# A nanobody against a rhodanese-like domain

A tyrosine sits at the start of a short, mostly hydrophobic stretch of loop, near helices bearing arginines, leucines and tryptophans. Together they form the site considered here, on a rhodanese-like domain-containing protein from Saprospirales.

Target sequence: MERGKNKPPQSCAPRRWDMLKQQLNNLSPEAFREKLQGGGLLLDVRRPEEFAQGHLPGAINIDYLSFDLWEQLRALPRDKPILVYCQTERRALRVCMLLQNGGFPEVHNLDLGLNAWLKTFGRLAGS

Starting nanobody: QVQLVESGGGLVQPGRSLRLSCAASGYNIELGIVAWYRQAPGKQRELVASILGDGTTTYADSVKGRFTISRDNGKNTVYLQMNSLKPEDTAVYYCNVLPQDYWGQGTQVTVSS

All structures and effects on binding were computed with a model, not measured. Numbering runs sequentially along each chain rather than following an antibody scheme. Each design was made from, and compared with, the best one so far, called the parent sequence.

## Across the CDR loops

The first replacement, P99M in the binder's CDR3, was expected to hurt. It exchanged a rigid proline for a long, flexible side chain, but neither this design nor the starting nanobody could be placed reliably on the target, so contacts could not explain the result.

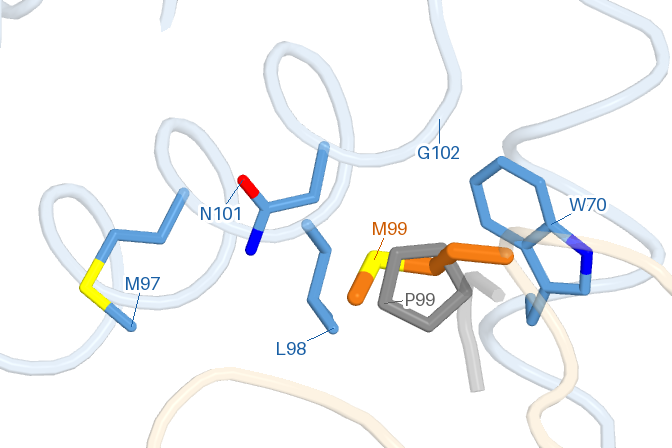
P99M near target W70, L98 and N101, with the old side chain gray, the new one orange and target residues blue. The close-ups each come from a single predicted structure, whose polar contacts are dashed; the description keeps to bonds found in a majority of the models.

G53S, in CDR2, lowered the predicted affinity. Serine allows fewer backbone conformations than glycine, though with the binding mode still uncertain, that was only a possible cause.

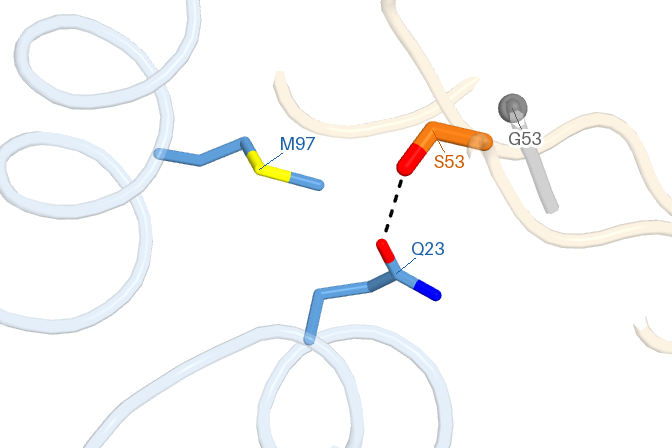
G53S near target Q23 and M97, with the old binder laid onto the new pose.

In CDR1, I33V gave a predicted loss. The side chain became a carbon shorter, and the nanobody again lacked a dependable position.

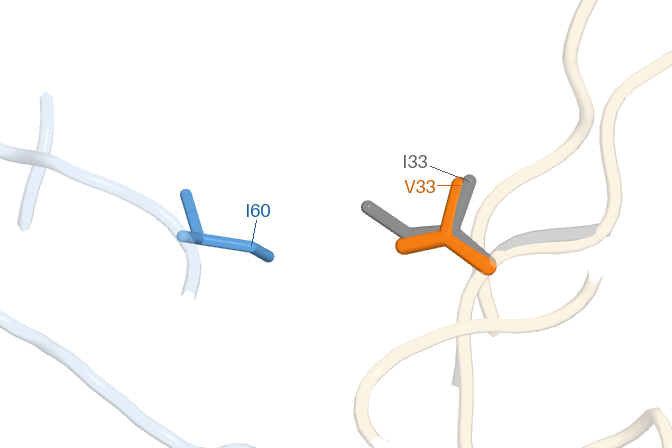
I33V near target I60, with the old binder superimposed on the new pose.

The design with L98F in the binder's CDR3 was expected to be a weaker binder. An aromatic ring in place of leucine did not settle the complex.

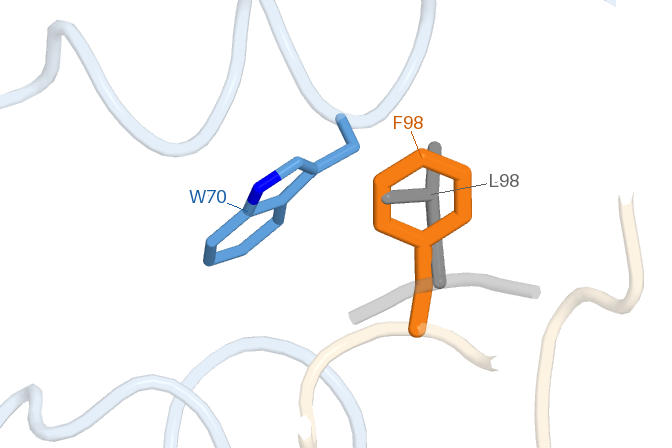
Binder L98F beside target W70.

L98V, a smaller side chain at the same binder position, was also expected to hurt. Its placement was too doubtful to interpret.

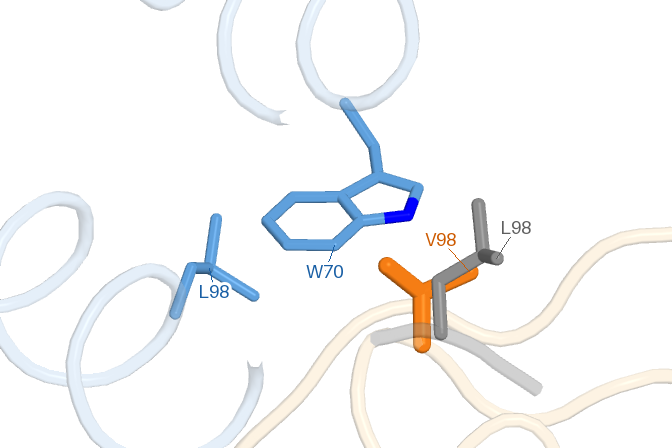
Binder L98V with target W70 and L98.

With binder L98P, predicted affinity was lower again. Leucine had outdone a larger, a smaller and a more rigid residue, although no trustworthy contacts showed why.

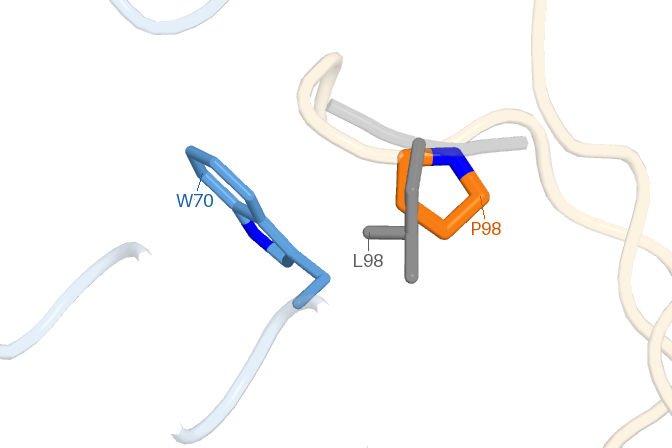
Binder L98P next to target W70.

Q100Y, further along CDR3, brought a predicted loss. Trading an amide for a phenol left the binding mode unresolved, and the starting nanobody remained the parent sequence.

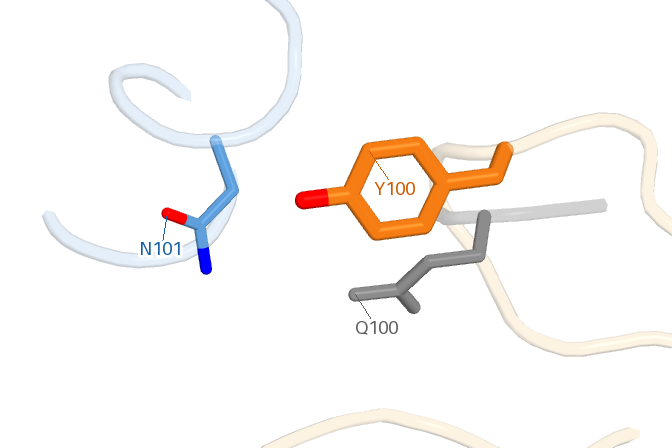
Q100Y beside target N101.

## CDR2 and the target's tyrosine loop

G55D was expected to help, and it was carried forward. The nanobody now had a position from which contacts could be read, yet D55 itself made no consistent contact with the target. Aspartate may have restricted CDR2 or suited the site's positive charge, but direct contacts did not account for the gain.

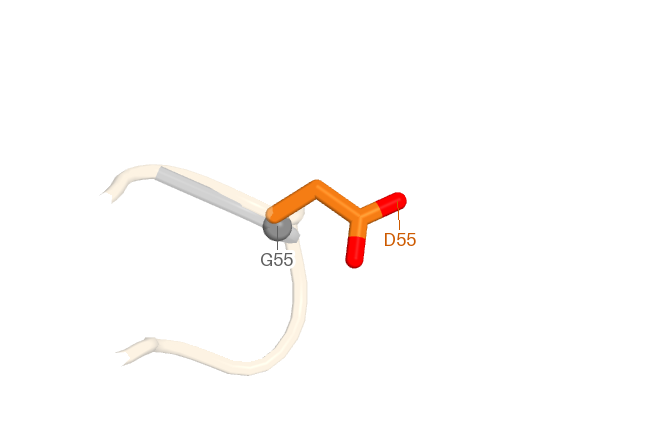
G55D, with no target residue close enough to be drawn.

Next door, T56N produced a large predicted gain and joined the parent sequence. Threonine had rested against target Y64 and L65. Asparagine kept that packing and added a hydrogen bond to the Y64 backbone, probably because its amide reaches further than threonine's hydroxyl.

The neighbours rearranged too: binder D55 took over from D54 in hydrogen bonding to target Y64. Binder L47 lost its contact with target F67, and framework R71 came near the like charge of target R94. Better anchoring on the tyrosine loop apparently outweighed those costs.

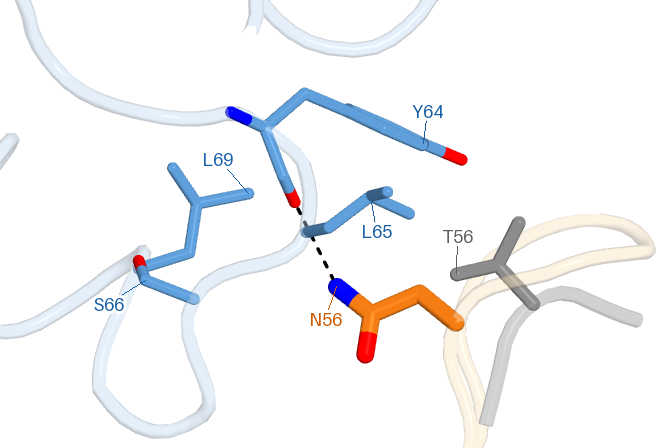
T56N with target Y64, L65, S66 and L69.

## Facing the target's helices

L31Y in CDR1 raised the predicted affinity and was kept. Leucine had lain against target L20 and M97. Tyrosine preserved those contacts and extended to target Q23, both touching it and hydrogen bonding to it. A hydrophobic ring with a polar tip seemed well matched to a greasy patch with a polar edge.

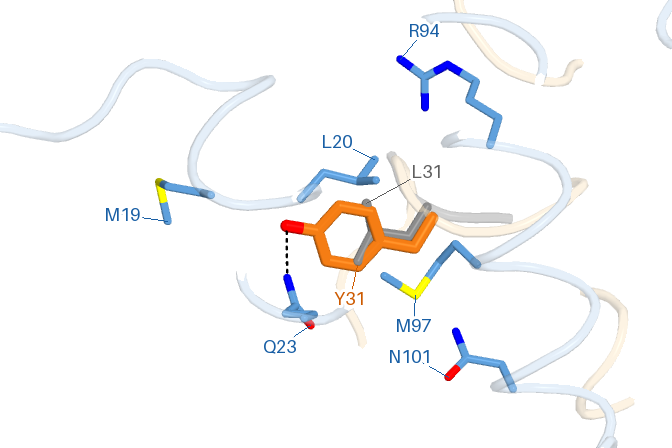
L31Y among target residues including L20, Q23 and M97.

D54W in CDR2 was expected to weaken binding, so the parent sequence stood. Aspartate had formed a salt bridge with target R16, whereas tryptophan leaned on K7 and P8 near the target's N terminus. The new packing presumably did not repay the loss of the charge pair.

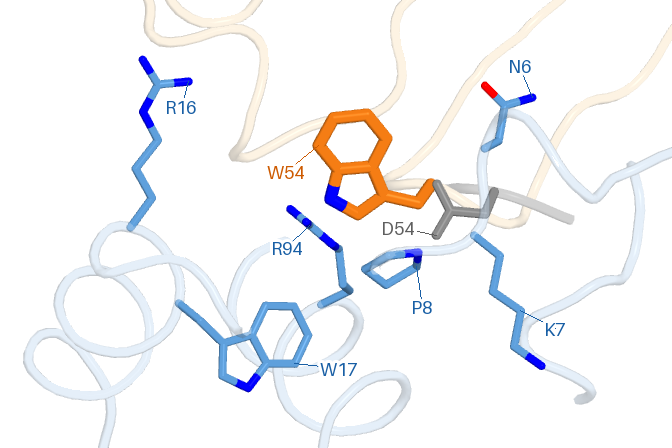
D54W with target K7, P8, R16 and their neighbours.

Predicted affinity was much lower with Q100F in CDR3. Glutamine had only grazed target N101, and phenylalanine packed against it, but the whole nanobody shifted. Binder E30 lost its salt bridge to target R94, while binder Y31 gave up target L20 and its hydrogen bond to Q23 and came against R16. Binder L47 regained target F67. A closer local contact appeared to have cost CDR1 its fit, and the replacement was dropped.

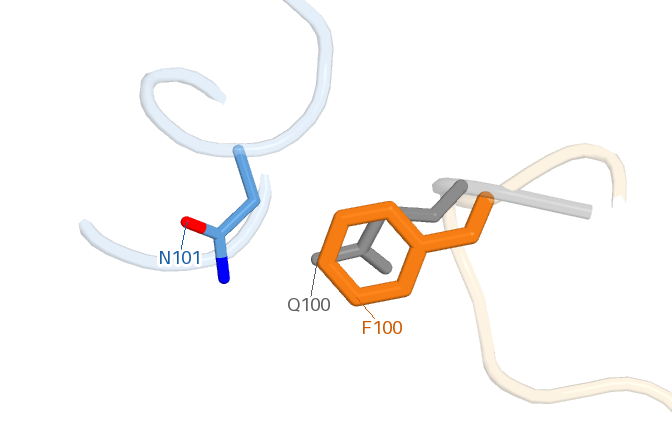
Q100F beside target N101.

## The tyrosine loop and the adjoining helical face

N56T, which restored the original threonine, caused a large predicted loss. Threonine still touched target Y64, but the backbone hydrogen bond and the contact with L65 were gone. The other hydrogen bond to Y64 passed from binder D55 back to D54, which also packed on that tyrosine, and binder L52 parted from target L98.

Binder L47 returned to target F67 and binder R71 moved away from target R94, but these changes did not compensate. This near mirror image of T56N suggested that asparagine organized the surrounding interface, and N56 stayed.

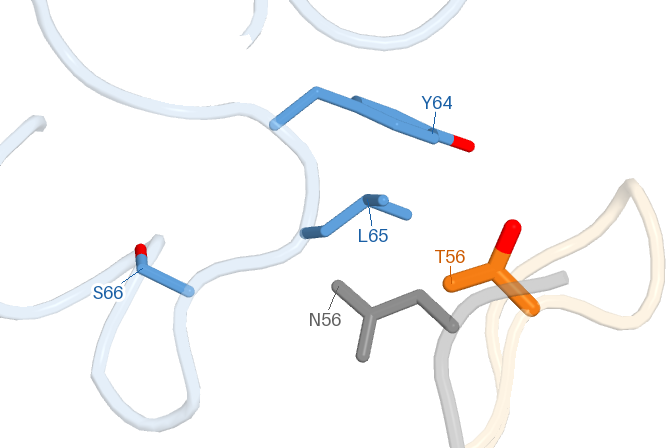
N56T with target Y64, L65 and S66.

The E30G design, altered in CDR1, was expected to be a far weaker binder. Glutamate had packed against target R16 and formed salt bridges with R16 and R94, along with a backbone hydrogen bond to R94. Glycine held no lasting contact at all. Removing an acid from between arginines was the likely cause, perhaps compounded by a looser loop, and E30 was retained.

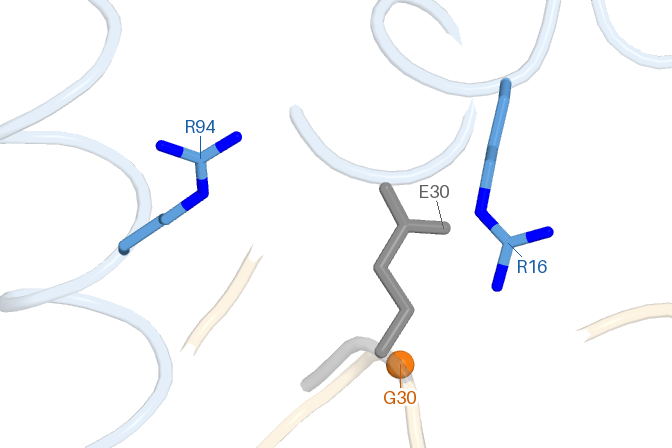
E30G with target R16 and R94.

N56E in CDR2 was expected to hurt and was not kept. Glutamate maintained the packing on target Y64 and L65, but the hydrogen bond to the Y64 backbone disappeared, as did the one from binder D55 to Y64. Glutamate is longer than asparagine and has no amide to donate a hydrogen bond. Taken with threonine, it suggested that this position needed the geometry of that amide as well as packing.

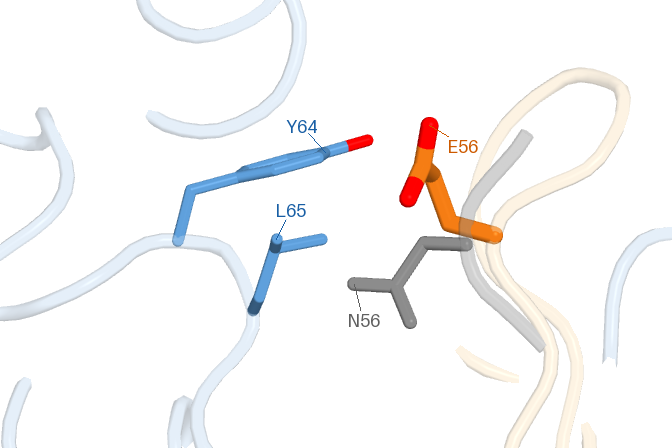
N56E near target Y64 and L65, with the old binder overlaid on the new pose.

Y31N in CDR1 gave a predicted loss, leaving the parent sequence unchanged. Asparagine still touched target M97 but lost L20 and Q23, including the hydrogen bond. Leucine had offered bulk and asparagine polarity; tyrosine probably surpassed both by combining these properties with greater reach.

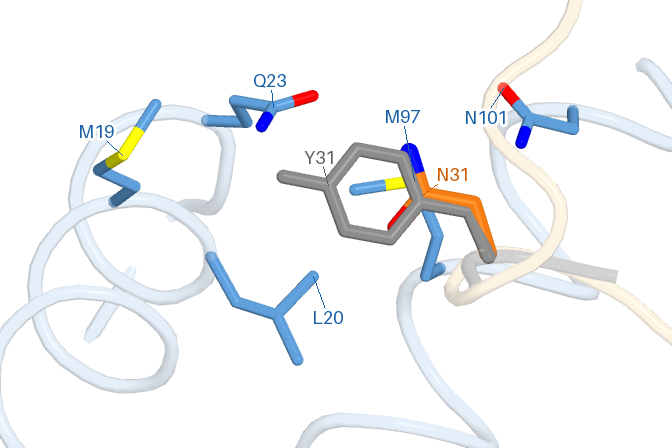
Y31N among target residues including L20, Q23 and M97.

## The interface as a whole

The best design was L31Y/G55D/T56N. Its predicted affinity was far higher than that of the starting nanobody, and its interface was modelled with confidence.

Final sequence: QVQLVESGGGLVQPGRSLRLSCAASGYNIEYGIVAWYRQAPGKQRELVASILGDDNTTYADSVKGRFTISRDNGKNTVYLQMNSLKPEDTAVYYCNVLPQDYWGQGTQVTVSS

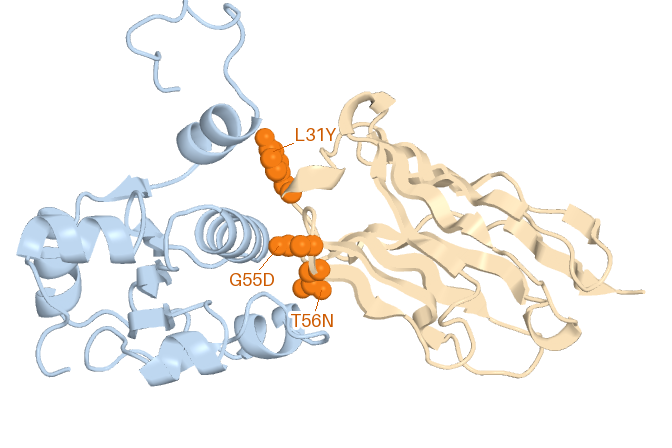
The final complex, with the target pale blue, the binder pale orange and side chains that differ from the start as orange spheres.

Against this target, the predictions favored a binder that holds the tyrosine loop with CDR2 and the neighbouring helices with CDR1. In CDR2, that meant asparagine at 56 to hydrogen bond to the backbone of target Y64, supported by aspartate at 55. In CDR1, it meant tyrosine at 31 to cover target L20 and M97 while reaching Q23. Acidic side chains at binder 30 and 54 complemented the target's arginines, E30 pairing with R16 and R94, and D54 with R16. Framework R71 remained near those same arginines, a possible repulsion at a position that was never varied.

Mostly hydrophobic packing completed the modelled interface. Binder I33 and L52 met target L98, with L52 also against Y64, and binder T58 met target F67. In CDR3, binder L98 and P99 lay on target W70, with P99 extending to target L98, N101 and G102. The preferences for binder I33, G53, L98 and P99 were less well explained, because their replacements came before the binding mode had settled.

The predictions argued against removing the acids at binder 30 and 54, shortening the side chain at 31, putting threonine or glutamate at 56, or placing an aromatic ring at 100. Added bulk was favored where it preserved existing contacts and gained a hydrogen bond, and disfavored where it came at the price of a salt bridge.